Researcher: How does this starting design, an antibody Fv, sit on the mRNA interferase MazF from Alphaproteobacteria?

Target: MRRCDVVIVALPGDKPRPALVLQSDELLQSASVLVCPFTSGLEFASPHRVVLEPATANGLRSASVLMTEKMQAIRREKCGDVIGHLTASEMAVVEPQLAFVLGLGSTGTS

Starting design: VH: EVKLVESGGDLVKPGGSLKLSCAASGFTISDYNMSWVRQTPDKRLEWVATIKAEGDEKYYPDSVKGRFTISRDNAKNTLYLQIDSLKSEDTAIYFCARFYGIDGMSYWGQGTSVTVSS VL: DIVMTQSPATLSVTPGDRVSLSCRASQTDLDYVHWYQQKSHESPRLLIKFAEYLQSGIPSRFSGSGSGSDFTLSINSVEPEDVGVYYCQNQENYPYTFGGGTKLEIK

A model of the two together, with the target as the first chain:
Amino acid sequence: MRRCDVVIVALPGDKPRPALVLQSDELLQSASVLVCPFTSGLEFASPHRVVLEPATANGLRSASVLMTEKMQAIRREKCGDVIGHLTASEMAVVEPQLAFVLGLGSTGTS
Amino acid sequence: EVKLVESGGDLVKPGGSLKLSCAASGFTISDYNMSWVRQTPDKRLEWVATIKAEGDEKYYPDSVKGRFTISRDNAKNTLYLQIDSLKSEDTAIYFCARFYGIDGMSYWGQGTSVTVSS
Amino acid sequence: DIVMTQSPATLSVTPGDRVSLSCRASQTDLDYVHWYQQKSHESPRLLIKFAEYLQSGIPSRFSGSGSGSDFTLSINSVEPEDVGVYYCQNQENYPYTFGGGTKLEIK
């Protein structure tokens, strides 16, 4: 798996769901992988989350909300194989929201 | 290219033993969960063993527990199934299969045939 | 043990037909249900995982649906190459169990 891949993950107390791989490709040897989960409940959209449409390339089965603030490290044994990959244009929408959630690039704004 | 090649299937008498092998190439066997699944003459599929990636945890159904032992040799990149106290109901084609983490069994070998007959 | 029951046992169709294959589990709340295709003289091939997600390289005419205890594999326009046996599988808990299979054949 590589950065921008979509994989199914098992999170504690939750059904399996797609997640976006955020881990740098330079860190692919680690036992854990940094991911950000999707939910299909569009009522869970918010200004800092991203709604993505299903596409063959991204592997999503329905319009899905990337829960940017629920970014977490999980063990590789809790992941499935890759189901899709976000395009550069999809990532261009996602990355600013990830940076916002992490407080990156907000320094010095008034 | 991921490949799994089973061998060691044979004709044996009830009460006999066999050791099946599954040679893996194109991936490191210890990074994946590995299973044995058998297909009986009526075409039913039956899971018979899993060994987890890292840590050597092993799981079996009650129908074979105590008679079957899954193992792997990471240096040879090879999975094994030791099958003891063979019964006629163990007659099947035995496949090895690979799955990553929580995923389905995405790679299967060609199978090796075991026949238990007096 | 979770029993997976597939119906029908055999399904004879014409190319281009839309078909649905049923799988029912003896236990509810399953999420780890997978579907496999086995063509004549071949090993099984993973088609659908977690009830609804297509495995890489599987044609988009295949789809999966269902939750709880009732699962469906659909082929929206059957092709001659789809002839084979289709198995659903429980991978929720040990023991992993397979359905008895549905044979798909062309009239």

Modeller: All structures and binding outcomes here are computed predictions, not laboratory measurements. HC and LC mark the binder's heavy and light chains, each numbered sequentially.

In CDR-H3, HC Ile102 lies against target Ile8, Val9, Ala10, Lys78 and Cys79, with a backbone-to-backbone hydrogen bond to Cys79. HC Tyr100 meets target Met1, Cys79 and Gly80, and HC Asp103 meets Gly80 and Asp81. LC Asp31, Tyr32 and Phe50 gather around target Pro16, with Phe50 also reaching Ile8. LC Glu52 touches target Arg61, while LC Tyr53 covers target Ile8, Pro18, Arg61 and Ile83.

Researcher: Would it bind better or worse after LC D31H?

Modeller: Better, by prediction. In CDR-L1, aspartate touches only target Pro16, whereas histidine also reaches Lys15. Its ring plausibly offers that loop more surface to rest against. This design becomes the incumbent, the best so far, on which further replacements are made.

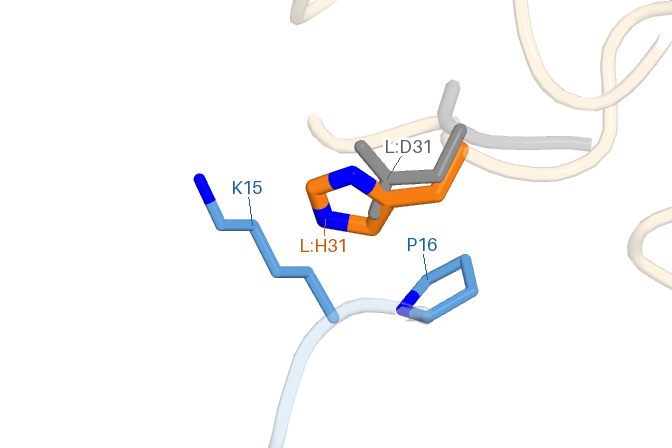
LC D31H beside target Lys15 and Pro16, with the old side chain gray, the new one orange and target residues blue. Only one of the repeated predictions is pictured each time, with dashes for its possible hydrogen bonds; the text follows the consensus of the predictions, so the two can differ.

Researcher: What impact does LC N93S have on binding strength?

Modeller: Predicted strength is essentially unaffected. Neither asparagine nor serine makes lasting contact from this CDR-L3 position, which may explain the indifference. The incumbent stays.

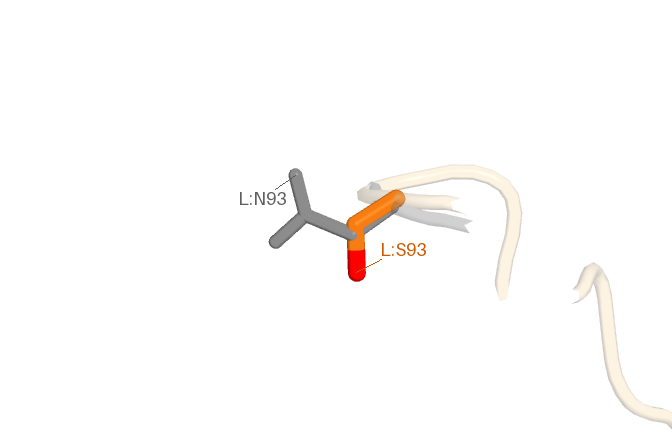
LC N93S, with no target residue near enough to draw.

Researcher: Might you tell me whether HC Y100K with HC I102L makes a weaker or stronger binder?

Modeller: A far weaker one, as modelled. Lysine keeps target Gly80 and Asp81 but lacks tyrosine's contacts with Met1 and Cys79. Leucine holds none of isoleucine's contacts, including the backbone bond. Elsewhere, HC Glu54 loses a salt bridge to target Arg75, HC Asp103 its packing against target Asp81, and LC Tyr53 its contact with target Ile83. This pair alone cannot apportion the blame, and neither replacement is kept.

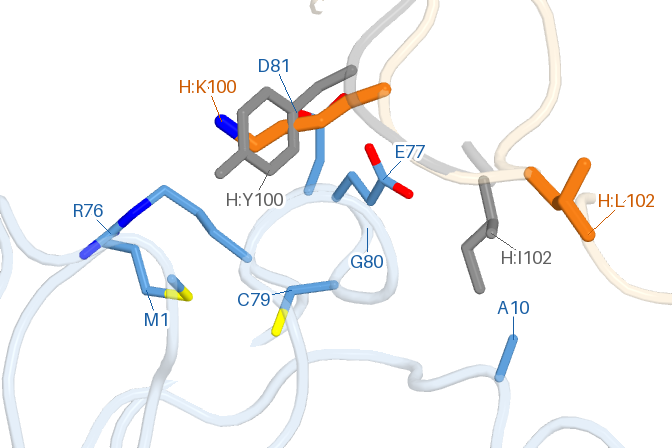
HC Y100K and I102L with target Met1, Ala10, Cys79, Gly80 and Asp81 among the residues shown.

Researcher: Is HC I102L alone an improvement over the incumbent?

Modeller: No, it is a large predicted step backward. Isoleucine spans the target's Ile8 to Ala10 stretch and Lys78 and Cys79, but with leucine the binder cannot be placed reliably. The two are equally large and both hydrophobic, so the fit probably depends on where the side chain branches.

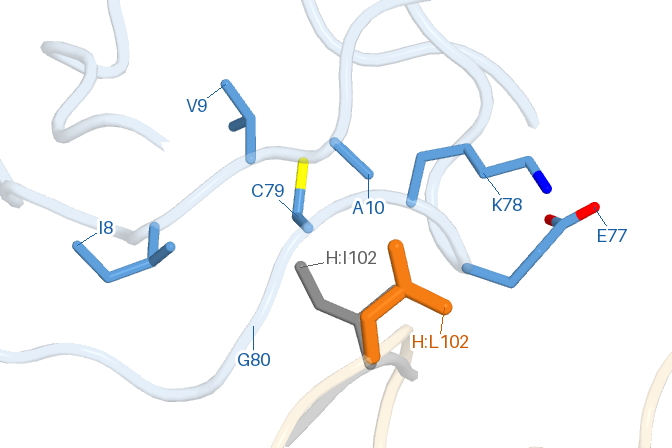
HC I102L amid target Ile8 to Ala10 and Glu77 to Gly80.

Researcher: What would you anticipate from LC Y53V?

Modeller: A decline in computed binding. This CDR-L2 tyrosine rests on target Ile8, Arg61 and Ile83, while valine only grazes Ile83. Valine is hydrophobic too, but seems too short to cover what the ring does.

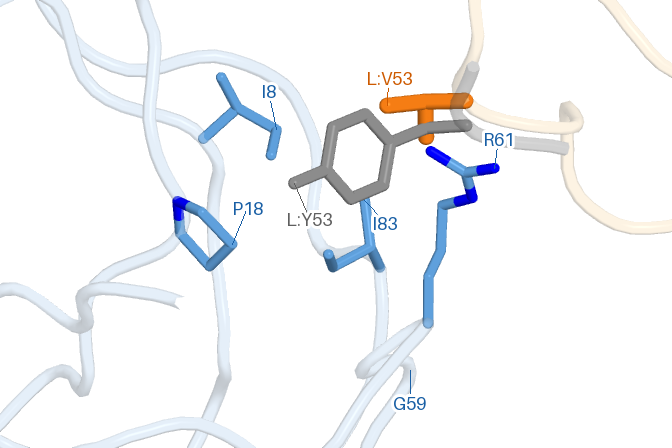
LC Y53V with target Ile8, Pro18, Gly59, Arg61 and Ile83.

Researcher: Does binding rise after LC E52W together with LC Y53G?

Modeller: No, it is predicted to fall sharply. In the incumbent, LC Glu52 just brushes target Arg61, beside the tyrosine's broader patch, and the variant has no dependable placement. Removing that ring is a likely cause, given the valine result, but tryptophan's bulk could also contribute.

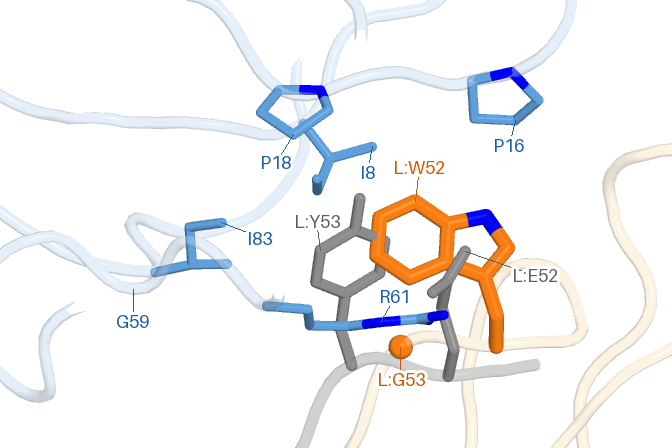
LC E52W and Y53G with target Ile8, Pro16, Pro18, Gly59, Arg61 and Ile83.

Researcher: Would binding be better or worse after LC F50H?

Modeller: Much worse, the prediction says. This CDR-L2 phenylalanine bridges target Ile8 and Pro16, and histidine leaves the binding arrangement uncertain. A smaller, more polar ring presumably suits those nonpolar side chains poorly.

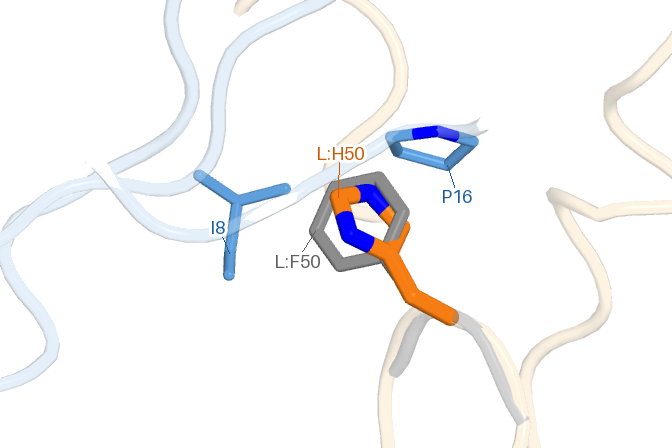
LC F50H laid onto the earlier design's pose, with target Ile8 and Pro16.

Researcher: What is the impact of HC Y100K by itself?

Modeller: Modelled binding strength decreases. Tyrosine lies across target Met1, Cys79, Gly80 and Asp81, while lysine retains only Asp81. A positive charge near that acid apparently cannot make up for a broad ring. The drop is smaller than with HC I102L, suggesting that leucine did more of the damage in their pairing.

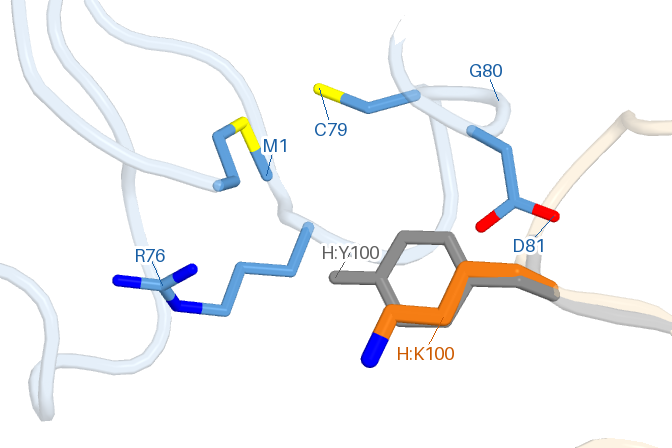
HC Y100K with target Met1, Arg76, Cys79, Gly80 and Asp81.

Researcher: Could you tell me whether HC D103L weakens or strengthens the binder?

Modeller: It is expected to weaken it greatly. Aspartate sits against target Gly80 and Asp81 and hydrogen-bonds to the Asp81 backbone, despite their like charges. With leucine, no trustworthy complex emerges. I infer that the polar bond is worth more than relief from the repulsion.

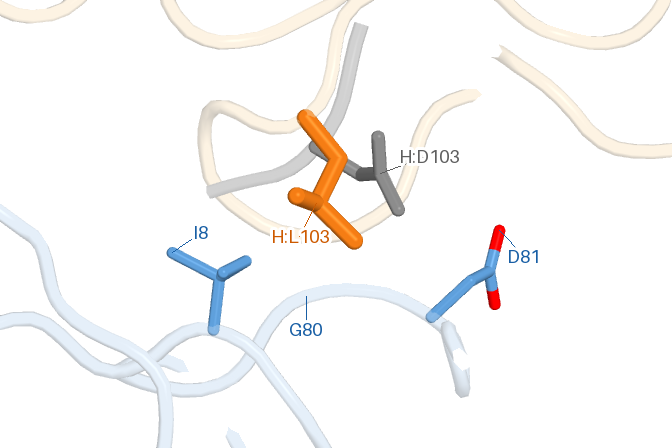
HC D103L laid onto the earlier design's pose, with target Ile8, Gly80 and Asp81.

Researcher: Does HC G104A improve on the incumbent?

Modeller: Yes, it is a predicted improvement, and it is carried forward. The contacts do not explain it: neither residue steadily touches the target, and HC Tyr100 loses its contact with target Asp81. Alanine may restrict CDR-H3's flexibility, but that is conjecture.

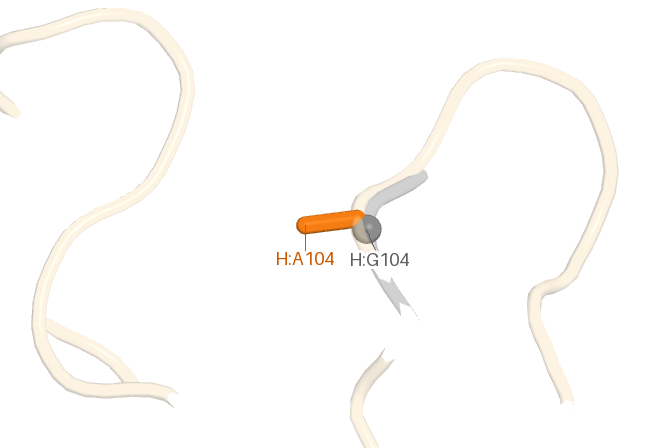
HC G104A, with no target residue close enough to show.

Researcher: What outcome would you anticipate for HC G55N?

Modeller: Essentially no change in computed binding. This CDR-H2 position has no persistent target contact as glycine or asparagine, so the added amide seems to find no partner. The incumbent keeps glycine.

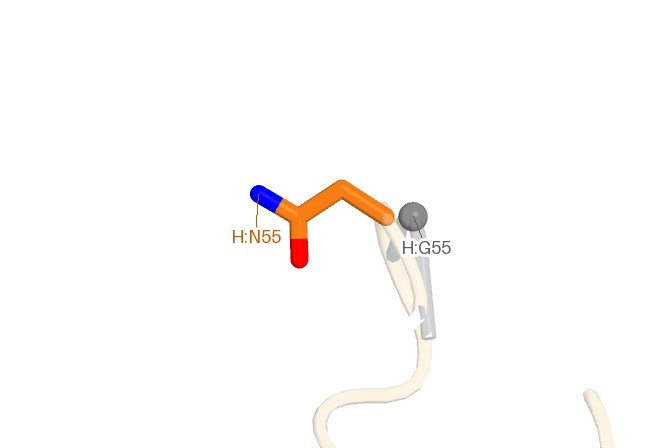
HC G55N, with no target residue within drawing range.

Researcher: Does binding rise with HC E54H and LC H31W together?

Modeller: No, it falls in the prediction. In CDR-H2, HC Glu54 forms a salt bridge with target Arg75, though it also lies near target Glu77, and histidine there makes no stable contact. LC Trp31 keeps target Lys15 and Pro16 and adds Asp14. The lost bridge may outweigh the added contact, or tryptophan may itself fit poorly, since neither replacement is isolated. Both are dropped.

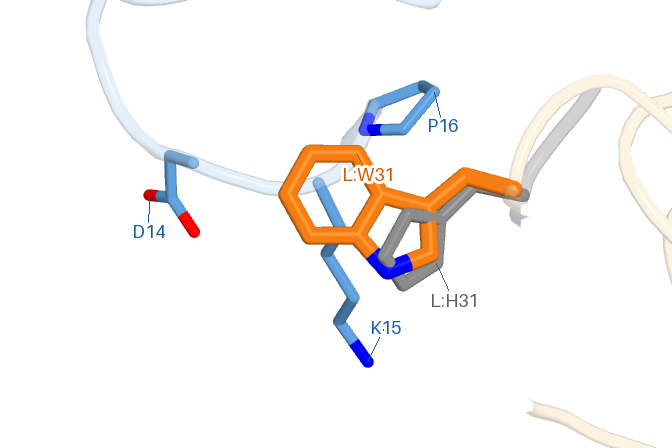
LC H31W with target Asp14, Lys15 and Pro16.

Researcher: Better or worse after HC I102N?

Modeller: Far worse, as modelled. Where isoleucine nestles among target Ile8, Val9, Ala10, Lys78 and Cys79, asparagine yields no reliable arrangement. A polar amide is probably ill suited to this largely nonpolar site, and like leucine it lacks isoleucine's branch next to the backbone.

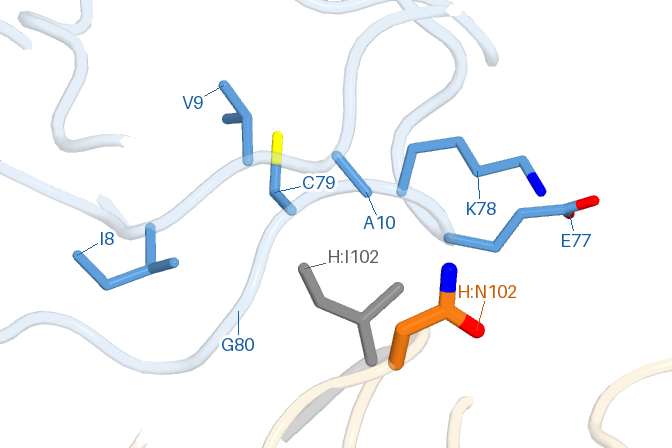
HC I102N amid target Ile8 to Ala10 and Glu77 to Gly80.

Researcher: How do HC F99S and LC L54P together affect binding strength?

Modeller: Predicted strength increases, and both join the incumbent. In CDR-L2, proline rests against target Arg61, where leucine had no steady contact. HC position 99, in CDR-H3, makes no lasting contact either way, but neighbouring HC Tyr100 regains target Asp81. Proline might brace its loop, or serine might let CDR-H3 settle, so neither can take the credit alone.

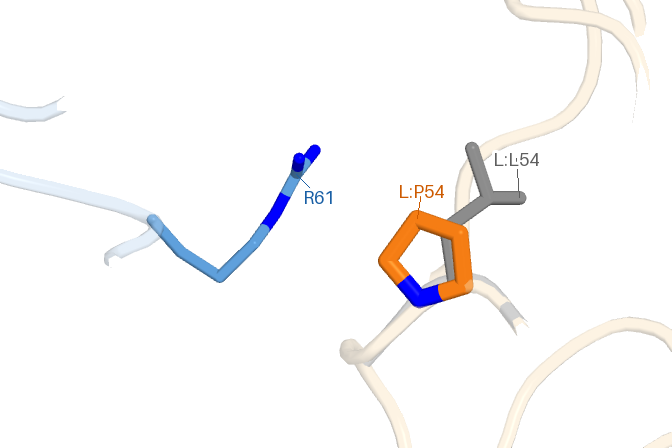
LC L54P with target Arg61.

Researcher: I wonder whether LC F50W makes a weaker or stronger binder.

Modeller: A much weaker one, by prediction. Tryptophan keeps target Ile8 but trades Pro16 for Gly80. LC Lys49 gains a salt bridge to target Asp81, yet HC Tyr100 loses target Cys79, Gly80 and Asp81. The larger ring appears to shift the interface. Together with the histidine result, this suggests that both size and polarity matter here.

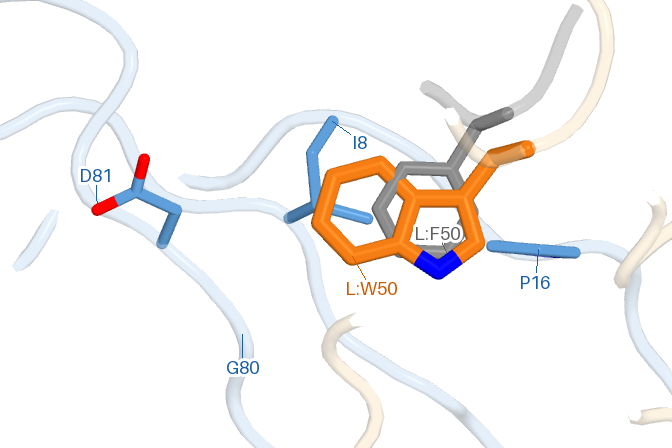
LC F50W with target Ile8, Pro16, Gly80 and Asp81.

Researcher: Is HC I102L an improvement when made in the present incumbent?

Modeller: No, it is again a large computed step backward. This time leucine holds target Val9, Ala10, Lys78 and Cys79, keeps the backbone bond, and adds Gly80 and a backbone bond to Glu77. It does lose target Ile8, which may matter, but the contacts hardly explain so large a drop.

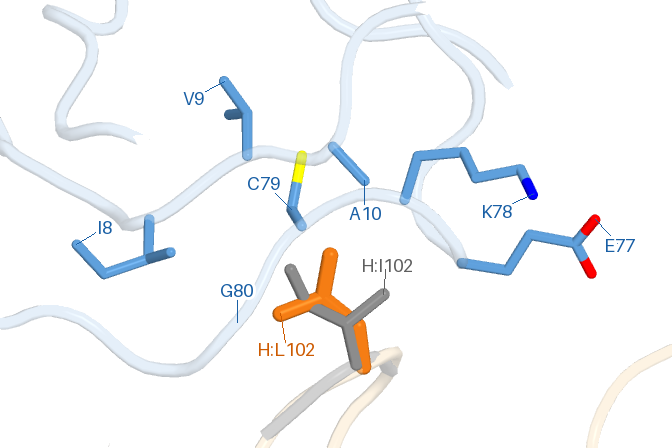
HC I102L with target Ile8 to Ala10 and Glu77 to Gly80.

Researcher: What would you expect from LC Y32K?

Modeller: A decline in modelled binding. Both residues touch target Pro16 from CDR-L1, so the contacts alone give no reason. Aromatic rings often stack well on proline, and a flexible, charged lysine is probably a poorer partner.

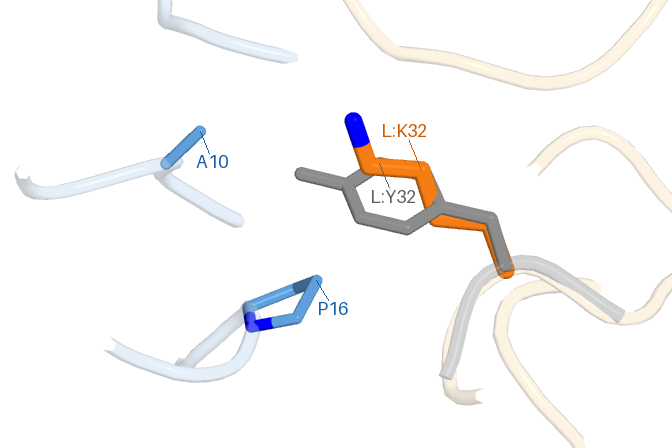
LC Y32K with target Ala10 and Pro16.

Researcher: Does binding rise after HC Y100L with HC D103Y?

Modeller: No, it is predicted to fall steeply. The original pair covers target Cys79, Gly80 and Asp81 and bonds to the Asp81 backbone, while the variant cannot be positioned with confidence. Losing either the ring or the bond could contribute, judging by the earlier single replacements at these positions.

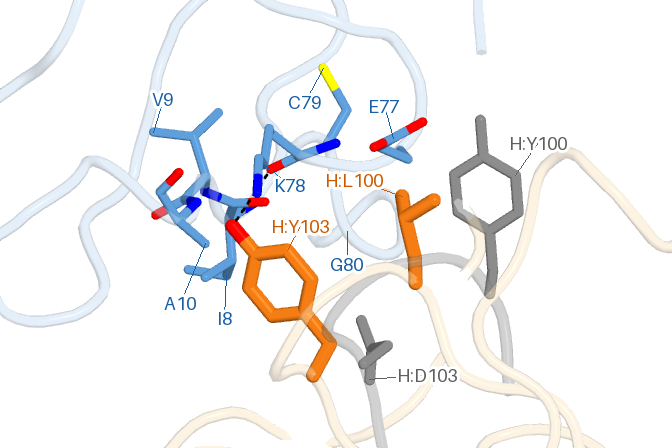
HC Y100L and D103Y with target Ile8 to Ala10 and Glu77 to Gly80.

Researcher: Which design is best overall?

Modeller: The one carrying LC D31H, HC G104A, HC F99S and LC L54P. It is predicted to bind far better than the start, with a confidently modelled interface.

Final design: VH: EVKLVESGGDLVKPGGSLKLSCAASGFTISDYNMSWVRQTPDKRLEWVATIKAEGDEKYYPDSVKGRFTISRDNAKNTLYLQIDSLKSEDTAIYFCARSYGIDAMSYWGQGTSVTVSS VL: DIVMTQSPATLSVTPGDRVSLSCRASQTDLHYVHWYQQKSHESPRLLIKFAEYPQSGIPSRFSGSGSGSDFTLSINSVEPEDVGVYYCQNQENYPYTFGGGTKLEIK

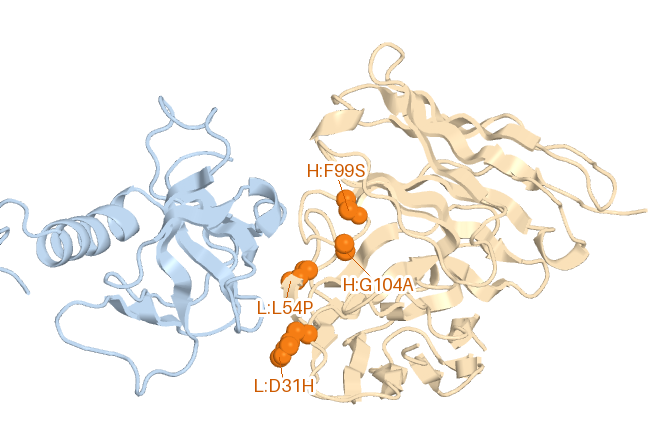
The whole final complex, with the target pale blue, the binder pale orange and side chains that differ from the start as orange spheres.

Researcher: What does this target want from a binder?

Modeller: In CDR-H3, the predictions favor isoleucine at HC 102, between target Ile8 to Ala10 and Cys79, with tyrosine at HC 100 across target Cys79 to Asp81 and aspartate at HC 103 bonding to the Asp81 backbone. From the light chain they favor rings: Phe50 bridging target Ile8 and Pro16, Tyr32 on target Pro16, and Tyr53 over target Ile8, Arg61 and Ile83.

The predicted gains lie around that core: histidine at LC 31 beside target Lys15 and Pro16, alanine at HC 104, and proline at LC 54 against target Arg61 together with serine at HC 99. Keeping HC Glu54 for target Arg75 looks prudent, though less certain. The predictions argue against trading the core tyrosines for lysine or small residues, making HC 103 hydrophobic, or assuming that close relatives, such as leucine at HC 102 or tryptophan at LC 50, will fit.